# A nanobody against the strand edge and helices of profilin

This site on profilin from Strongyloidea poses a mixed chemical problem. An exposed strand offers backbone hydrogen bonds, the helices beside it present largely nonpolar surfaces, and charged groups lie around the rim. A binder has to fit all of these in a single pose. The structures and outcomes described here are computed, and no affinity has been measured.

Target sequence: MNKVTDFDSSPNWITQEEAAAAGRGFANKDGLLGTGLKFEGEKYFVLNADDDRVIGKKGSQGFFIYKTGQAVIISIYEGGVQPEACSKTTGALADYFKSINY

Starting nanobody: QVQLVETGGGLVQAGGSLRLSCVASGGTSDKYFFGWFRQAPGKERDFVAGIFGSDGSQYYQDSVKGRFTISRDNAKNTVYLQMNSLKPEDTAVYYCKAFGLVGPKFIILRGVWGRGTLVTVSS

Numbering runs sequentially along each chain, without an antibody scheme. In the starting model, the binder's CDR3 pairs with target strand residues V72, I74 and I76, while aromatic residues from the framework and other loops cover the target helix bearing L93 and Y96. Substitutions are always in the binder. Each variant is built on and compared with the reference, the best design so far.

## The CDR3 strand

L109N replaces a leucine that pairs through its backbone with target I74 and I76 and rests against S75, T89 and T90. The variant scores above the starting design and becomes the reference. Asparagine keeps the pairing, gives up the threonine contacts and hydrogen-bonds to target S75, while binder E44 gains a salt bridge with target K88. A small amide plausibly suits this hydroxyl-lined spot better than a hydrocarbon.

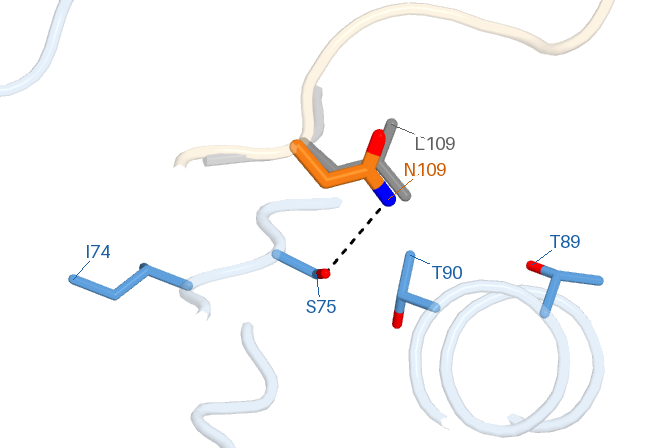
L109N beside target I74, S75, T89 and T90, with the old side chain gray, the new one orange and target residues blue. Only one of the repeated predictions is pictured each time, with dashes for its possible hydrogen bonds; the text counts only contacts that most of the models share.

F106I removes a CDR3 ring lying across target helix residues A19, A20 and G23 and strand residue V72. It scores below the reference. Isoleucine reaches only A19, and the pose shifts. Alanine and glycine leave a shallow surface that a flat ring probably covers better than a branched chain.

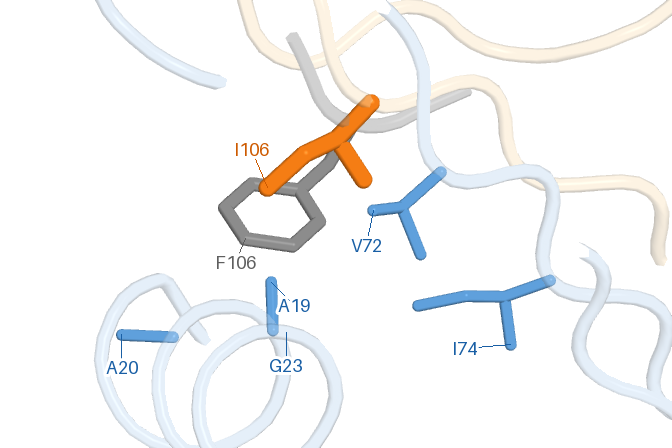
F106I with target A19, A20, G23, V72 and I74.

I107L+I108V alters neighboring isoleucines, the first touching target I73 and F97, the second I14 and I74. Scoring above the reference, the pair is carried forward. L107 retains those contacts and its backbone bonds to target V72 and I74, and V108 adds target W13. Binder F33 now reaches target F97, and binder F99 reaches I73. The nonpolar surfaces may nest more closely, though neither substitution can be credited alone.

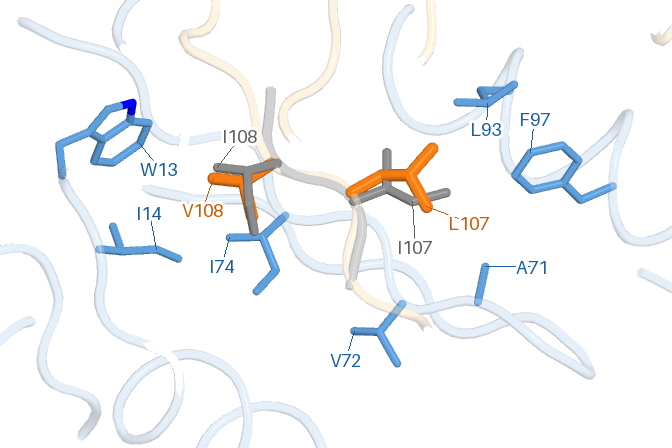
I107L+I108V among target W13, I14, A71, V72, I74, L93 and F97.

## Large side chains facing the helices

D30S+F33A changes two CDR1 residues: D30 has no stable partner, whereas F33 sits on target L93 and F97. The score falls far below the reference. Neither new residue holds a contact, and in the shifted pose binder F52 moves onto L93 and F97 while binder F37 leaves A92 and L93. Losing the ring from this hydrophobic cluster is the likelier cause, although it is not tested separately.

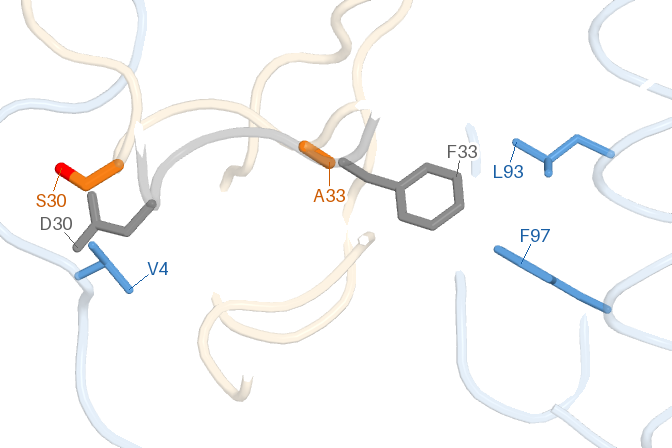
F33A+D30S with target V4, L93 and F97.

F106W enlarges the ring that covers target A19, A20, G23 and V72. This variant scores far below the reference. Tryptophan keeps A19 and V72 but trades the others for A22 and I74, and the pose moves. Taken with the isoleucine result, this suggests that the patch selects for phenylalanine's size and shape, beyond simple hydrophobicity.

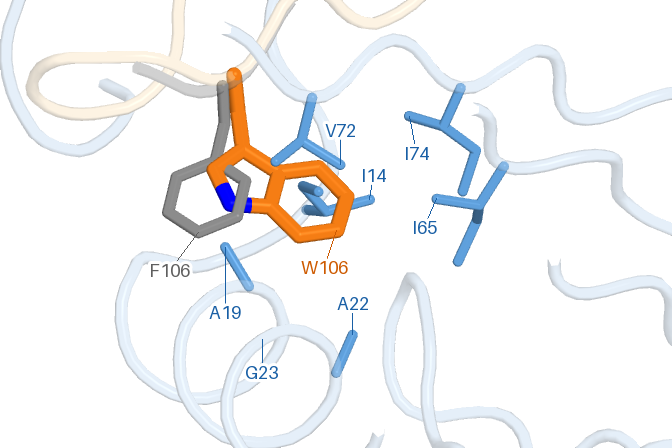
F106W near target I14, A19, A22, G23, V72 and I74.

Y59V+R110L replaces a CDR2 tyrosine lying on target Y96, I100 and Y102, and a CDR3 arginine that touches W13, hydrogen-bonds to S9 and forms salt bridges with E40 and E78. Together they score far below the reference. The pose shifts, V59 keeps only I100, and L110 meets target F7 and W13 with no charge to offer the glutamates. Lost aromatic packing, lost charge pairing or both could be responsible.

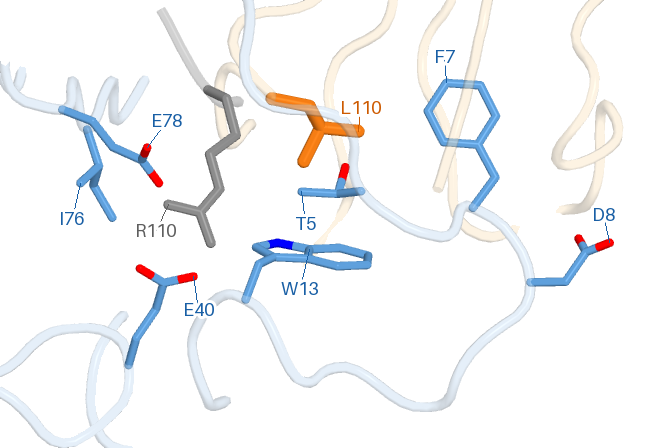
R110L with target F7, W13, E40, I76 and E78.

## CDR1 and the nonpolar contacts of CDR3

G26N adds an amide where a CDR1 glycine only grazes target K3, V4 and F7. The score is essentially unchanged. Asparagine finds no lasting partner, as might be expected at the fringe of an interface.

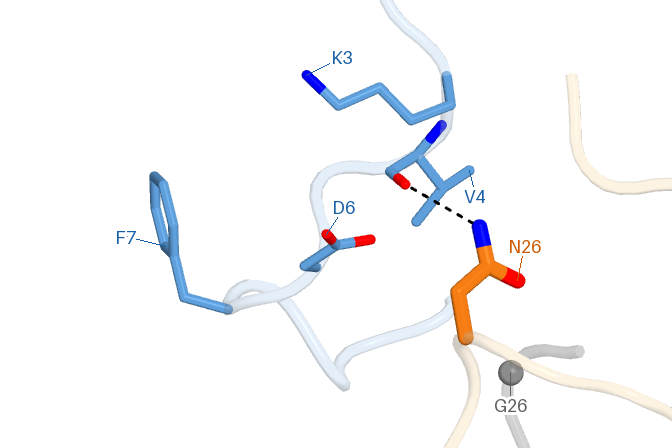
G26N near target K3, V4, D6 and F7.

G26R puts a long, positive side chain in place of the same lightly touching glycine. It scores level with the reference, so glycine stays. Arginine merely brushes target T5 and F7, suggesting that added reach and charge find little to engage.

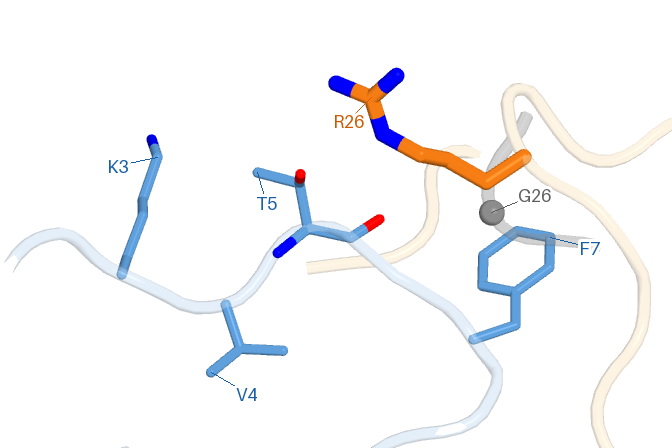
G26R near target K3, V4, T5 and F7.

V108P places proline within the paired CDR3 strand, where valine contacts target W13, I14 and I74. The result is a score far below the reference. Proline touches only W13 and the pose shifts; binder L107 loses target F97, and binder N109 loses its hydrogen bond to target S75. Isoleucine and valine both favor extended strands, whereas proline's ring probably distorts this one and misplaces its neighbors.

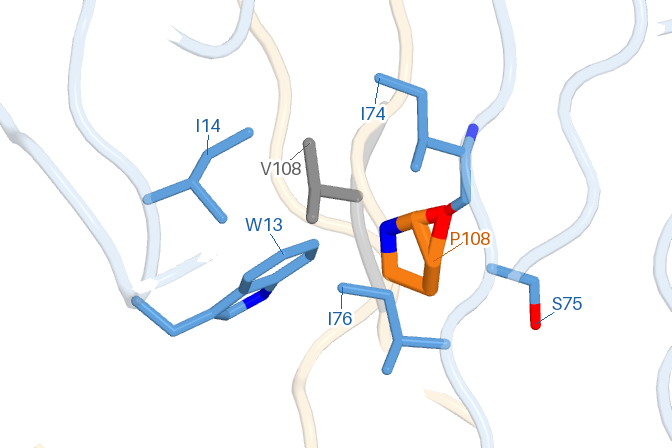
V108P with target W13, I14, I74, S75 and I76.

F34A trims a CDR1 ring that leans on target F7. The variant scores about even with the reference and is not kept. Alanine makes no steady contact and the pose shifts, so this aromatic contact appears dispensable.

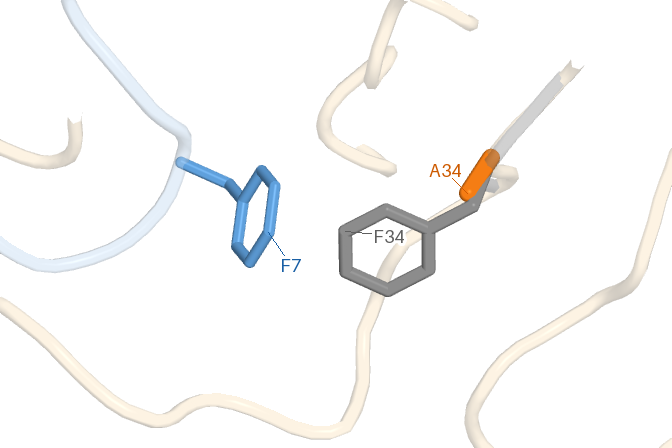
F34A beside target F7.

F99V shortens the CDR3 residue that rests on target I73 and L93. It lands far below the reference. Valine holds neither contact and may be too short to fill the space between the target's strand and helix. A new contact between binder K31 and target P11 does not make up for it.

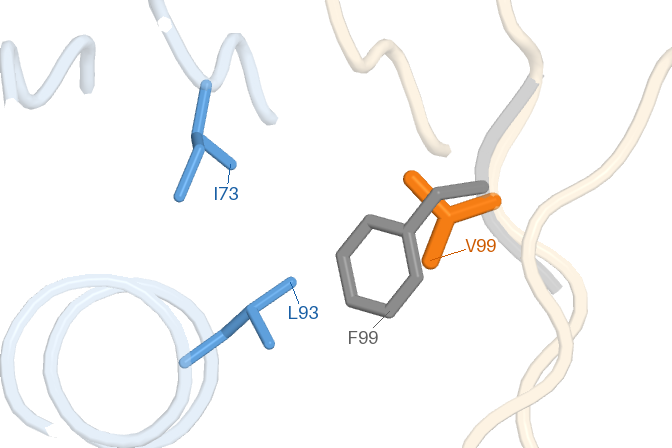
F99V with target I73 and L93.

G26A+V102I combines a methyl group at the glycine near target K3, V4 and F7 with a larger residue for the CDR3 valine touching target Q16. The score barely moves, and the reference stands. A26 skims target D8, and I102 spreads over P11, I14, Q16 and A19, while binder F33 loses target F97. Broader contact here brings no predicted net gain.

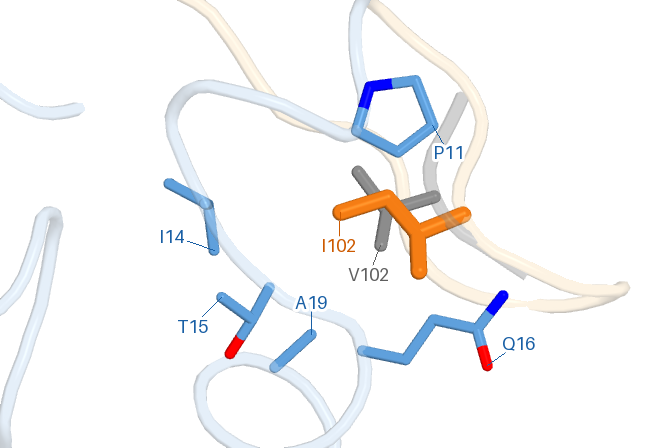
V102I among target P11, I14, T15, Q16 and A19.

## The CDR3 base and surrounding loops

G111D gives a side chain to a glycine whose backbone hydrogen-bonds with target I76. This variant scores above the reference and replaces it. Aspartate preserves that bond and settles against target Y77 and C86, although binder F37 loses target A92. No salt bridge from D111 appears, so the benefit may come from added packing or a less flexible backbone.

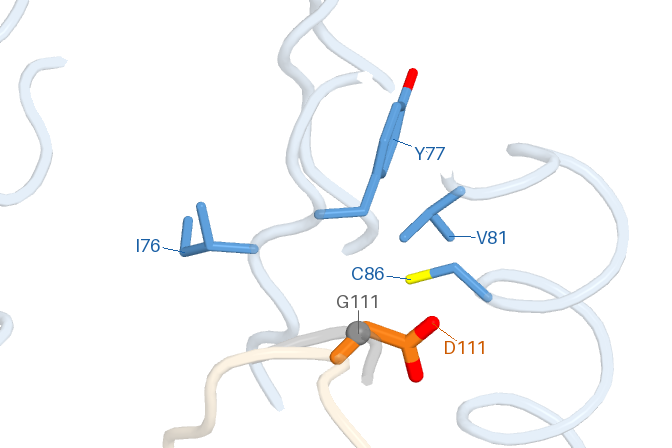
G111D with target I76, Y77, V81 and C86.

F106I+N109Q changes the ring on target A19, A20, G23 and V72 along with the asparagine that hydrogen-bonds to S75 and, in this reference, to the I74 backbone. The combination scores below the reference. I106 touches target A19 and I74; Q109 keeps the strand pairing and the S75 bond but loses the extra bond to I74. F106I alone scored lower earlier and could explain the drop, leaving glutamine's effect unresolved.

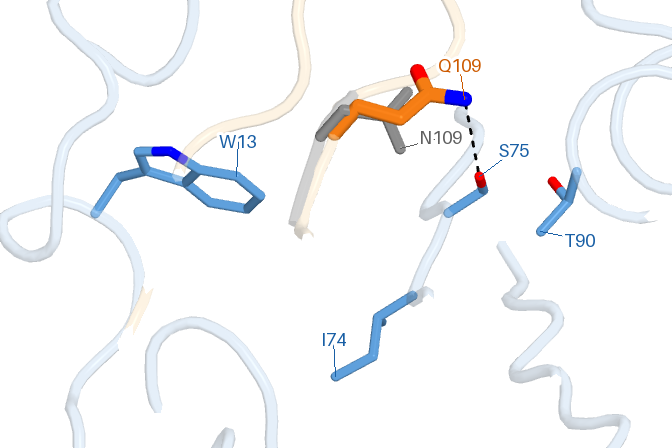
N109Q with target W13, I74, S75 and T90.

D30K reverses the charge of a CDR1 residue with no steady target contact. Its score matches the reference closely, and aspartate stays. Lysine also lacks a partner, so charge here seems to matter little.

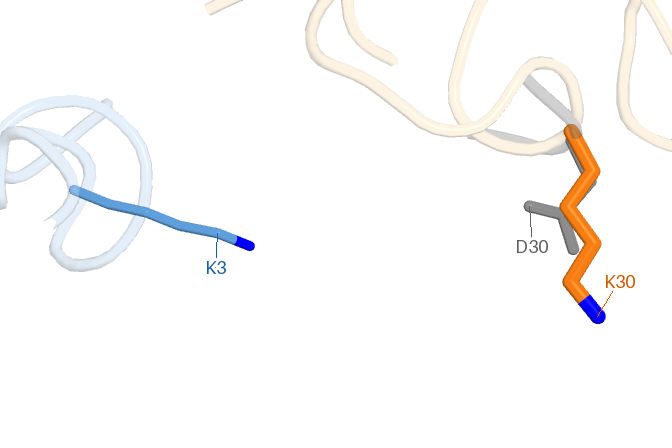
D30K near target K3.

F99I exchanges the ring on target I73 and L93 for a branched chain slightly larger than valine. It scores on a par with the reference and is not adopted. Isoleucine hardly reaches L93, while binder Y32 gains a contact with target P11 and binder R45 one with T89. The contacts do not explain why it fares so differently from valine; its extra carbon may help, but the reference has also gained D111 in between.

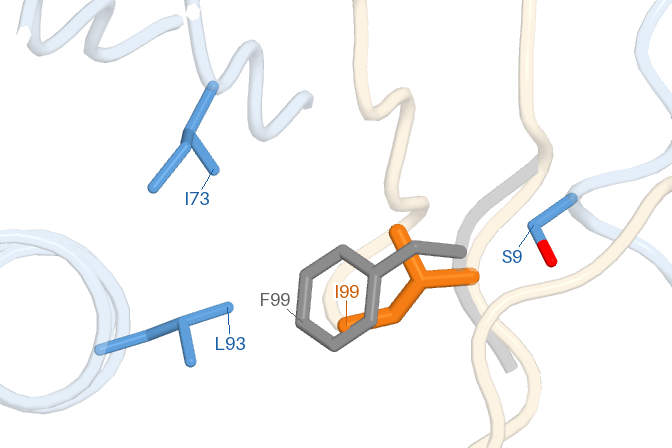
F99I with target S9, I73 and L93.

## The assembled interface

The best design carries I107L+I108V+L109N+G111D, all in CDR3. It scores far above the starting nanobody, and its interface is predicted with confidence.

Final nanobody: QVQLVETGGGLVQAGGSLRLSCVASGGTSDKYFFGWFRQAPGKERDFVAGIFGSDGSQYYQDSVKGRFTISRDNAKNTVYLQMNSLKPEDTAVYYCKAFGLVGPKFLVNRDVWGRGTLVTVSS

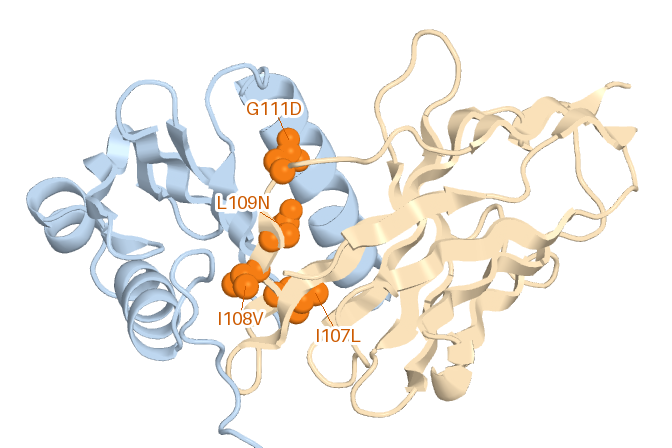
The final complex, with the target pale blue, the binder pale orange and side chains that differ from the start as orange spheres.

The predictions favor an extended CDR3, with the backbone of binder residues 105, 107, 109 and 111 paired along target V72, I74 and I76. On that strand they favor phenylalanine at 106 for the shallow helix patch, leucine and valine together at 107 and 108, asparagine at 109 facing target S75, and aspartate at 111 against target Y77 and C86.

Around it, the higher-scoring models retain binder F33 on target L93 and F97, binder Y59 on target Y96, I100 and Y102, and binder R110 paired with target E40 and E78, though these were only changed alongside other residues. Binder position 99 takes phenylalanine or, with D111 present, isoleucine. Binder positions 26, 30 and 34 tolerate the substitutions tried without benefiting. The predictions argue against proline at 108, valine at 99, isoleucine or tryptophan at 106, and stripping away the large side chains that flank the strand.